Biochemist: The target is a LysR substrate-binding domain-containing protein from Nocardioidaceae.

Target sequence: MDQMRVAFVPGVTPDKWKKVWWEKNPRIRFELIPIQEDVQRSVLDDGTADMVIARLPVDLDSPAPLHCVRLYDEVQVVVAAKEHFVAAVEDQDVVAMADLDGEQLVQPHPSGWTPSADQLSFPEMSVKDAIEVAASGTGIVIVPMSIARLHHRKDVVQRAVDLEPTNVALIWLRDADSPVHQDFVGVARGRRAGSSRG

Starting nanobody, numbered sequentially along the chain: QVQLVESGGGMVQPGGSLRLSCAASGFTFRVSDMHWVRRAPGKGPEWVSTIFPKIGIVAYADSVEGRFTISRDNAKNTLYLQMNSLKPEDTALYYCAKYARRRFRRPHFYWGQGTQVTVSS

In silico complex, binder last:
């Protein structure tokens, strides 16, 4: 194995891991491949990437079994217009999901949580556009904090919600496991992916 | 001063069609999200449809999707709701609405007086 191609989903910042990798493995080519979440499994199956820094859940068994090493948790946040009542919640406080039951949820949440109010069927859209809808005050978006920061806007606020955190994990094909894969696992375990002091 | 005036309501048989209009003034119409909301007898307001001009999309409640079409004419400052395949459960007072921003409070909407839609044989 003469290269390591690592794909990563939005909100992950793997650049410092590339630096540590190069210091330890200067003879092995290393490439970072930005991807969207909807292909985070398939890029392993089609050989586009050797490893993925993914956001769970991911099917770990089909079409082929994966190794999975959890790296870190992500706080989930509600994103809403800056005039929304969640803006009055202190930064360290958490918004109860019950307080959002009257809202319009612009994009389905992976947990399956839905407000109890009758929902509009929003068309499929990018998370950037969904946050624009939230900025207008018509609805809310619930995403990991890293995604909210990636799409920062002056006309929105974000506040932690009482949903289970999402998990960022390193995944790769079990049948493709190698000493080179294990070397990158060592790099990633020594430093959390996307770590920021913000 | 924000003003919204709905029109185009009436009585129709099931399966019929109506087109509602909302004349808007007092704000920058072309960039504003605009909503249709209805209130059936004895019920609270039900969100029907929204148009989001900045991202070029529209949204509908499940109960009306495929039957209703929201649109607008920026030159006339007019919002429309085309209602096809009407059902008795579409009977309601229909309002157009514009979001009013209030700091640290739940959203507040400007409403027109509404236009009555009655679907019965």
């Amino acid at each position: 194995m003469d290269q390591m191609r690592v794909a990563f989903v939005p909100g992950v910042t793997p650049d410092k891991w590339k630096k540590v990798w190069w210091e330890k493995n200067p003879r092995i080519r290393f490439e970072l491949i930005p991807i969207q979440e909807d292909v985070q499994r398939s890029v392993l199956d089609d050989g586009t990437a050797d490893m993925v820094i993914a956001r769970l859940p991911v099917d770990l068994d089909s079409p082929a079994p994966l190794h999975c090493v959890r790296l870190y948790d992500e706080v989930q946040v509600v994103v809403a217009a800056k005039e929304h009542f969640v803006a009055a919640v202190e930064d360290q406080d958490v918004v109860a999901m019950a307080d959002l039951d009257g809202e319009q949820l612009v994009q389905p949440h992976p947990s399956g949580w839905t407000p109890s109010a009758d929902q509009l069927s929003f068309p499929e859209m990018s998370v950037k556009d969904a946050i624009e809808v939230a900025a207008s005050g018509t609805g809310i978006v619930i995403v990991p904090m890293s995604i909210a920061r990636l799409h920062h806007r002056k006309d929105v606020v974000q506040r932690a919600v009482d949903l289970e955190p999402t998990n960022v994990a390193l995944i790769w094909l079990r049948d493709a496991d190698s000493p080179v894969h294990q070397d990158f696992v060592g790099v990633a375990r020594g430093r959390r992916a996307g770590s920021s002091r913000g | 001063q924000v003003q919204l005036v709905e029109s185009g309501g009436g009585m129709v048989q099931p399966g019929g069609s109506l087109r509602l209009s909302c004349a808007a003034s007092g704000f920058t119409f072309r960039v504003s999200d605009m909503h249709w909301v209805r209130r059936a007898p004895g019920k609270g307001p039900e969100w029907v449809s929204t148009i989001f001009p900045k991202i070029g999309i529209v949204a509908y409640a499940d109960s009306v999707e495929g039957r209703f079409t929201i649109s607008r004419d920026n030159a006339k400052n007019t919002l429309y709701l085309q209602m096809n395949s009407l059902k008795p459960e579409d009977t309601a007072l229909y309002y157009c609405a514009k979001y009013a921003r209030r700091r640290f409070r739940r959203p507040h909407f400007y409403w027109g007086q509404g236009t009555q839609v009655t679907v019965s044989s």

Structural biologist: Every structure and every verdict on binding here comes from computation rather than experiment.

Biochemist: What happens with A to Y at position 59, in the binder's CDR2?

Structural biologist: The prediction is about level, so the starting design remains the incumbent. Alanine rests against target P123, whereas tyrosine lies against target S121. Some packing appears elsewhere, including binder H35 against target L120, without a net benefit.

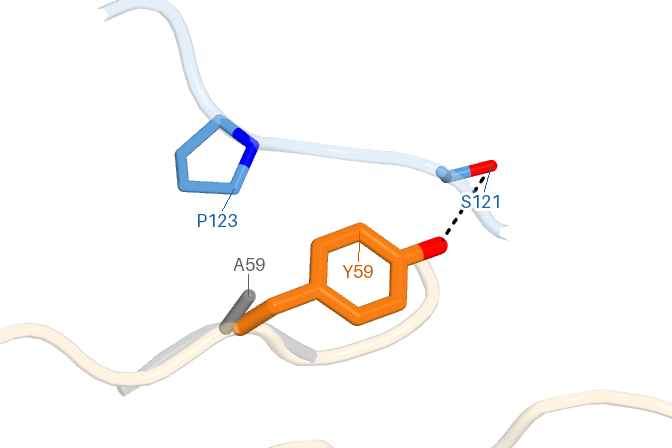
A to Y at position 59 near target S121 and P123, with the old binder overlaid on the new pose, the old side chain gray, the new one orange and target residues blue. Here and below, any dashes link polar atoms that lie close in one sampled model; the discussion ignores those that don't recur across predictions.

Biochemist: What about V to L at position 58 and A to R at 59 in CDR2, with R to H at 106 in CDR3?

Structural biologist: That comes out behind in the prediction and is dropped. In the incumbent, V58 grazes target P123, A59 sits against it, and R106 leans on target F85. The variant cannot be placed reliably, so contacts cannot tell us which mutation hurts.

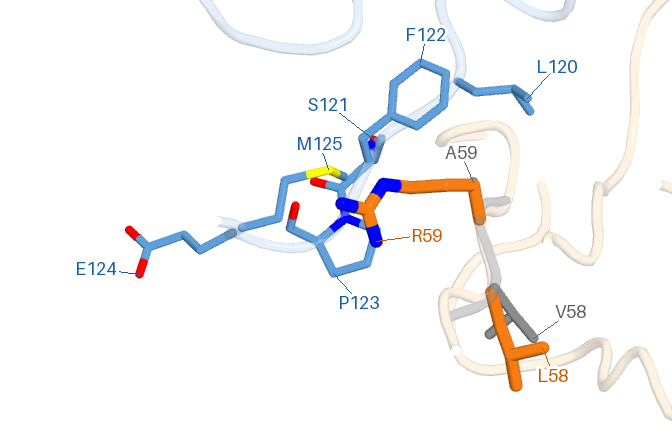
V to L at position 58 and A to R at 59, overlaid on the earlier pose beside target L120 through M125.

Biochemist: And T to V at position 50, in CDR2?

Structural biologist: A predicted gain, and V50 is carried forward. Threonine only brushes target L120, while valine packs against it. Replacing a hydroxyl with a methyl probably suits that greasy neighbor without adding bulk. Binder D33 and H35 also gain hydrogen bonds to target T138, and K54 a salt bridge to target D129, though binder I55 and Y99 lose packing.

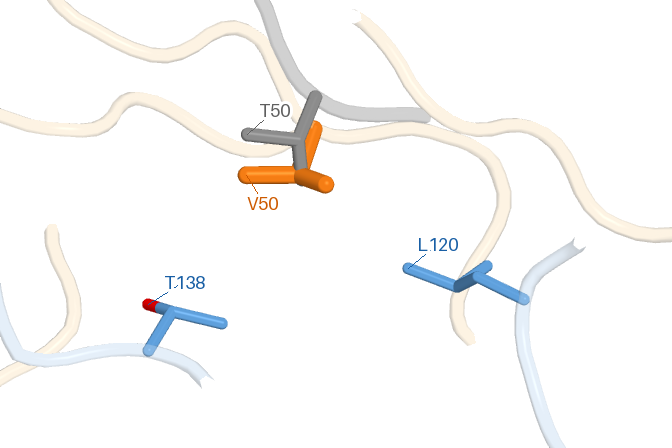
T to V at position 50, with target L120 and T138.

Biochemist: How does R to P at position 103, in CDR3, fare?

Structural biologist: It roughly ties, and the incumbent stays. Both side chains lie against target E83, which suggests that this contact does not need a positive charge.

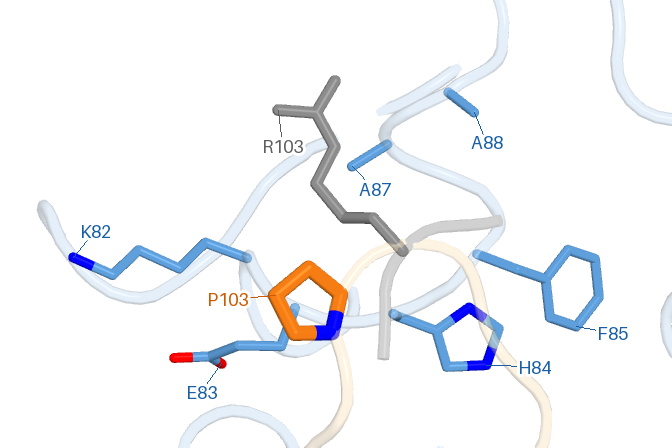
R to P at position 103, with target E83 and its neighbors.

Biochemist: And reversing a CDR3 charge, R to E at position 105?

Structural biologist: The prediction hardly moves, so the mutation is not kept. Either residue only skims target F85, perhaps too peripherally for charge to matter.

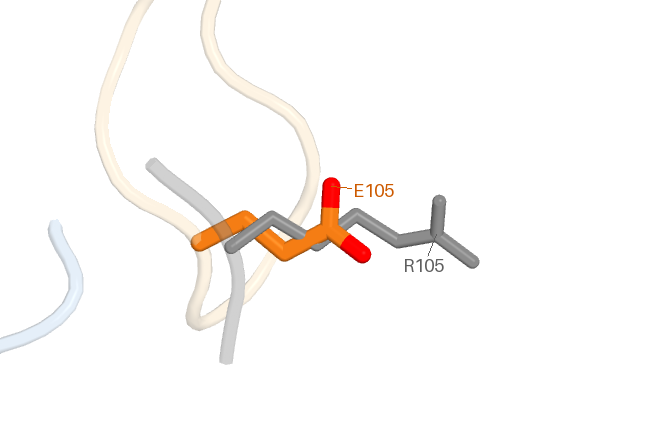
R to E at position 105, with no target residue near enough to draw.

Biochemist: Suppose F to I at position 52, in CDR2, joins R to P at 103 and R to E at 105?

Structural biologist: Together they come out ahead in the prediction, and all three enter the incumbent. F52 contacts target F122, V133 and T138, while the smaller isoleucine keeps only V133. Binder P103 and E105 sit at the fringe. Binder I55 regains packing on target D129 and E132, although the hydrogen bonds to T138 gained earlier disappear. Since the CDR3 mutations are neutral separately, position 52 may be responsible, but no variant isolates it.

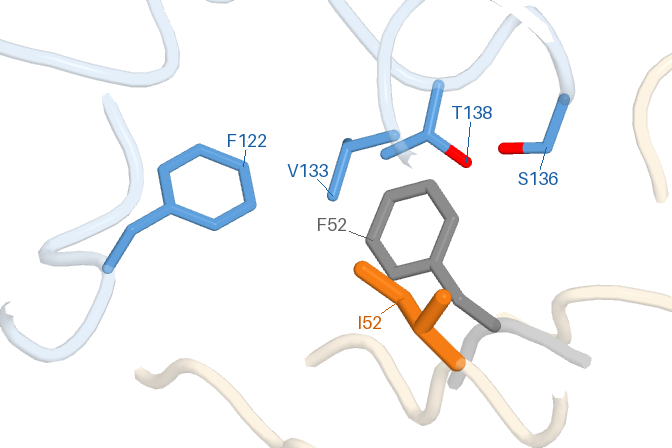
F to I at position 52, with target F122, V133, S136 and T138.

Biochemist: The next step is I to H at position 55, in CDR2. What does that give?

Structural biologist: A predicted loss, so isoleucine stays. It lies across D129, E132 and V133 on a target helix. Histidine hydrogen-bonds to E132 but gives up the other two, and binder K54 loses its packing and salt bridge with E132. The new bond seems a poor exchange for those contacts.

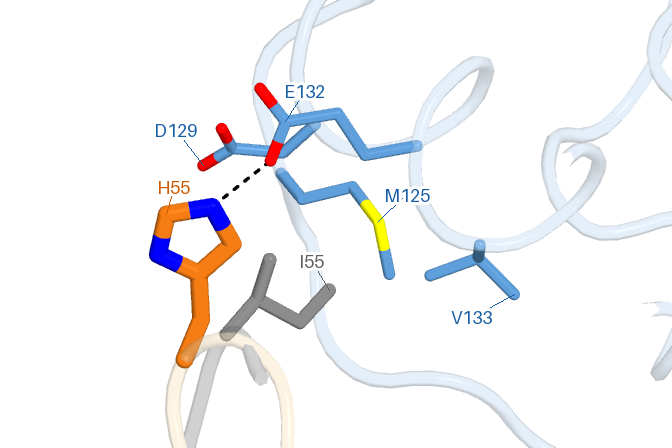
I to H at position 55, with target M125, D129, E132 and V133.

Biochemist: What about Y to N at position 99, in CDR3?

Structural biologist: This step comes out ahead in the prediction and becomes the incumbent. Tyrosine rests on target G137, whereas asparagine hydrogen-bonds to the target's S136 backbone and to T138. A short amide plausibly fits the polar groups where this helix gives way to a loop. Binder A59 also picks up target L120.

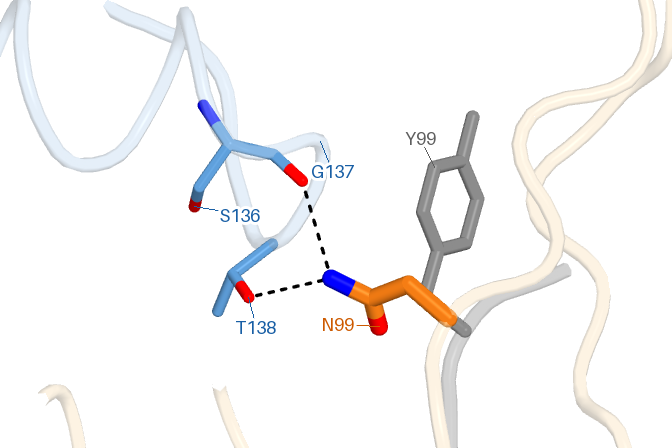
Y to N at position 99, with target S136, G137 and T138.

Biochemist: Back in CDR2, how does V to L at position 50 do?

Structural biologist: It brings a large predicted loss, and valine is retained. Leucine reaches past target L120 to F122 and T138, but binder N99 loses both hydrogen bonds and H35 loses its packing on target T138. The extra bulk may crowd those neighbors. Taken with threonine, this suggests the position needs something both nonpolar and compact.

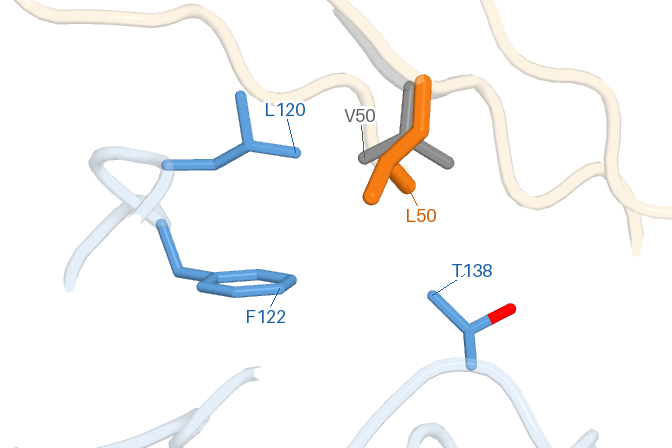
V to L at position 50, with target L120, F122 and T138.

Biochemist: Take one mutation per loop: D to Q at position 33 in CDR1, I to W at 57 in CDR2, and R to V at 101 in CDR3.

Structural biologist: The variant falls far behind in the prediction and is set aside. In the incumbent, D33 hydrogen-bonds to target S136 and T138, and I57 rests on target P123 and M125. R101 forms a salt bridge with target E83 and hydrogen-bonds to the target backbone at A135 and S136, which a valine side chain cannot do. No dependable pose emerges, though, and the blame cannot be divided.

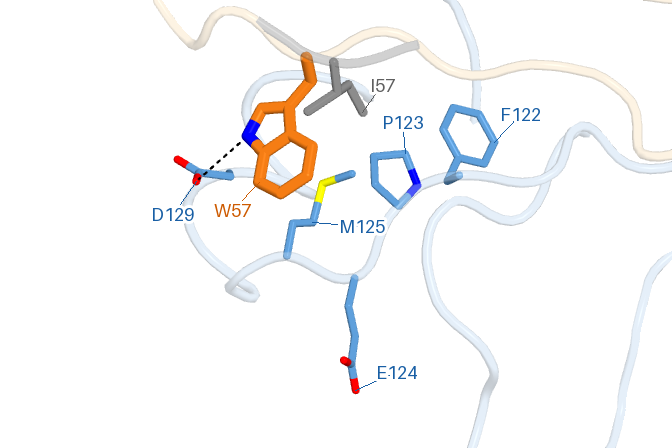
I to W at position 57, with target F122 through M125 and D129.

Biochemist: And A to S at position 59, in CDR2?

Structural biologist: The predicted loss is large, so alanine remains. It now nestles against target L120 and F122. Serine keeps F122 and adds hydrogen bonds to the target backbone at S121 and F122, but loses L120. Burying a hydroxyl there may be costly. Still, tyrosine is tolerated in the starting design, and the contacts do not fully explain so large a drop.

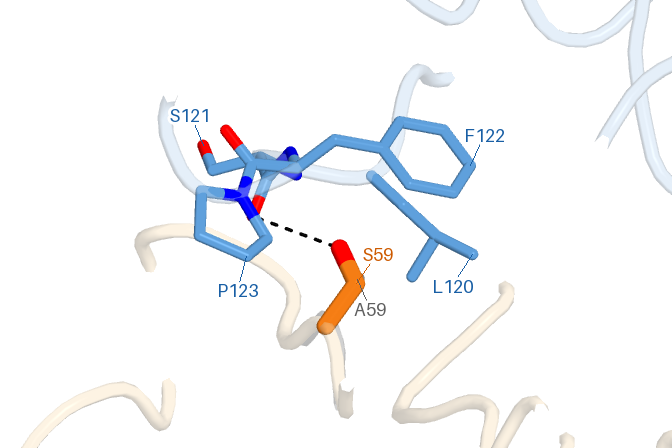
A to S at position 59, with target L120 through P123.

Biochemist: What if I to H at position 55 comes with V to Y at 58 in CDR2 and F to Y at 104 in CDR3?

Structural biologist: They come out far behind in the prediction, and none is kept. H55 again bonds to target E132 while losing target D129, and binder K54 loses its packing on E132. Position 58 still just grazes target P123, and Y104 keeps phenylalanine's contacts. Binder N99 shifts a hydrogen bond from the backbone of target S136 to G137. Histidine is a suspect from its earlier showing, but the others may contribute.

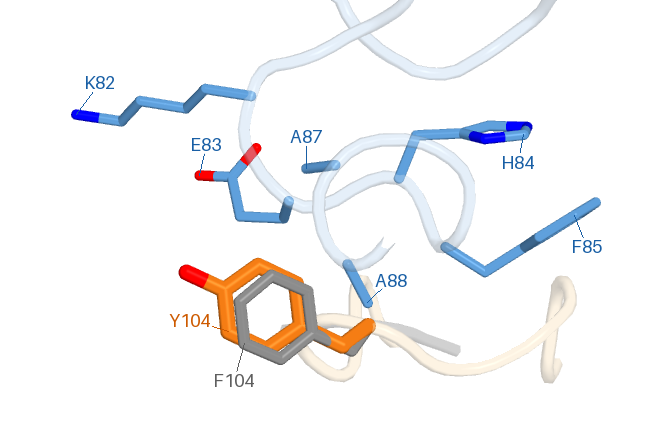
F to Y at position 104, with target residues including E83, A87 and A88.

Biochemist: What does F to G at position 104 do on its own?

Structural biologist: It is essentially a draw, leaving the incumbent in place. Glycine gives up the ring's packing on target A87 and A88 but preserves the main-chain hydrogen bond with target E83. The ring appears dispensable.

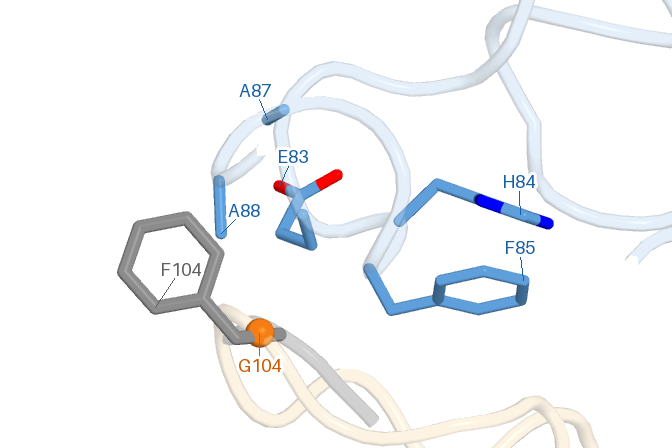
F to G at position 104, with target E83, H84, F85, A87 and A88.

Biochemist: And D to N at position 33, in CDR1?

Structural biologist: That is a large predicted loss, so aspartate stays. Both residues hydrogen-bond to target S136 and T138. With asparagine, however, binder H35 loses target T138, A59 loses target L120, and N99 trades the backbone of target S136 for G137. The carboxylate may hold this network in a better arrangement, although position 33's own contacts do not explain the difference.

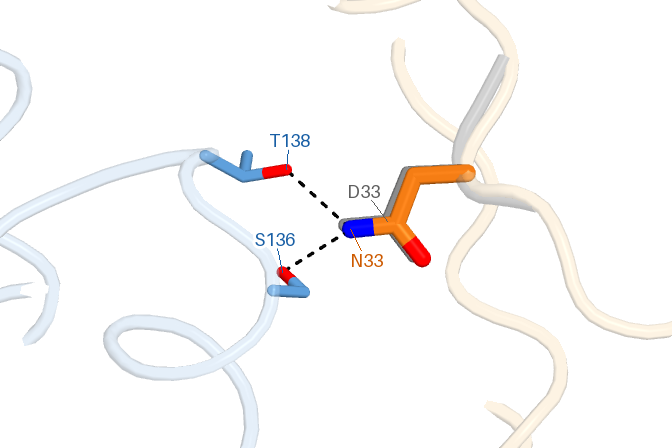
D to N at position 33, with target S136 and T138.

Biochemist: How about P to T at position 103, in CDR3?

Structural biologist: There is no appreciable predicted change, and proline remains. It scarcely reaches target E83, and threonine makes no lasting contact. Binder R101 loses its contacts with target S136, and F104 its main-chain bond to target E83, so those appear to have some slack.

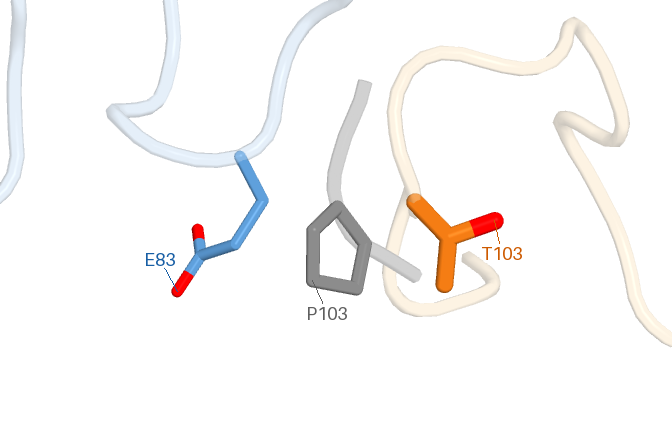
P to T at position 103, with target E83.

Biochemist: What comes of D to T at position 33 in CDR1, K to N at 54 in CDR2, and R to Y at 102 in CDR3?

Structural biologist: The prediction puts it far behind, and the incumbent holds. T33 only brushes target S136 and T138, without aspartate's hydrogen bonds. N54 lacks lysine's salt bridge to target E132, while position 102 stays marginal beside target E83. Binder N99 also loses its bond to target T138. The missing polar contacts are a plausible cause, but this step cannot separate the mutations.

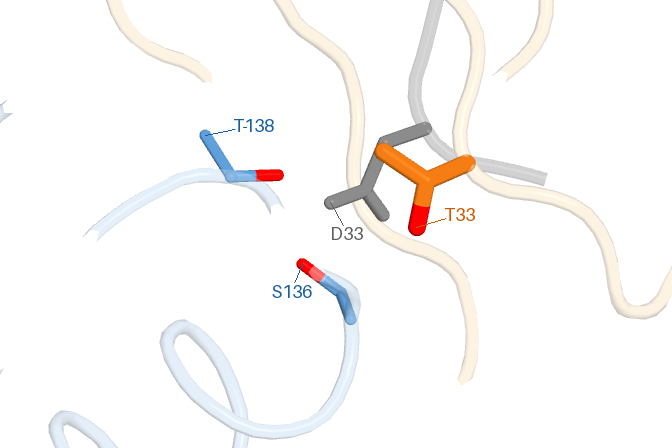
D to T at position 33, with target S136 and T138.

Biochemist: Which design is best overall?

Structural biologist: The one carrying V50, I52, N99, P103 and E105. It comes out far ahead of the start in the prediction, with a confidently modelled interface.

Its sequence: QVQLVESGGGMVQPGGSLRLSCAASGFTFRVSDMHWVRRAPGKGPEWVSVIIPKIGIVAYADSVEGRFTISRDNAKNTLYLQMNSLKPEDTALYYCAKNARRPFERPHFYWGQGTQVTVSS

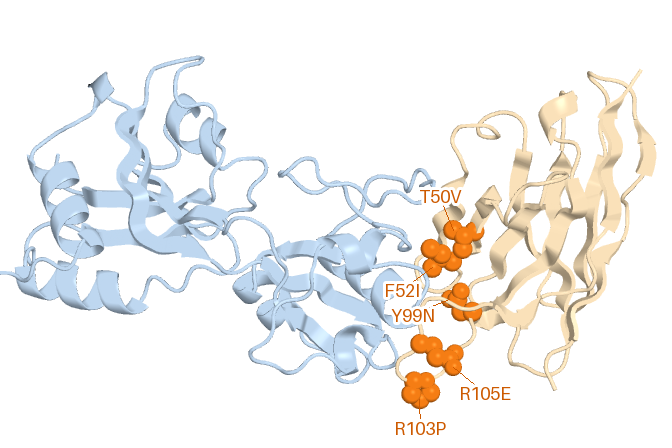
The whole final complex, with the target pale blue, the binder pale orange and side chains that differ from the start as orange spheres.

Biochemist: So what does this target want from a binder?

Structural biologist: The predictions favor short polar side chains facing target S136 and T138: aspartate at binder position 33 and asparagine at 99, with H35 alongside. Around them they favor closely sized nonpolar residues. V50, A59 and framework W47 meet target L120, I52 meets target V133, I55 lies along target D129 and E132, and I57 covers target P123 and M125.

The model also pairs binder K54, R101 and R106 with target E132, E83 and D99 respectively, although none of those three binder residues is mutated alone. Binder positions 103 to 105 tolerate the single substitutions tried.

The predictions argue against leucine's extra bulk at binder position 50, histidine at 55, serine at 59 and removing the charge at 33. An added hydrogen bond or a larger contact is no assurance of a predicted gain, especially when the network around target S136 and T138 is disturbed.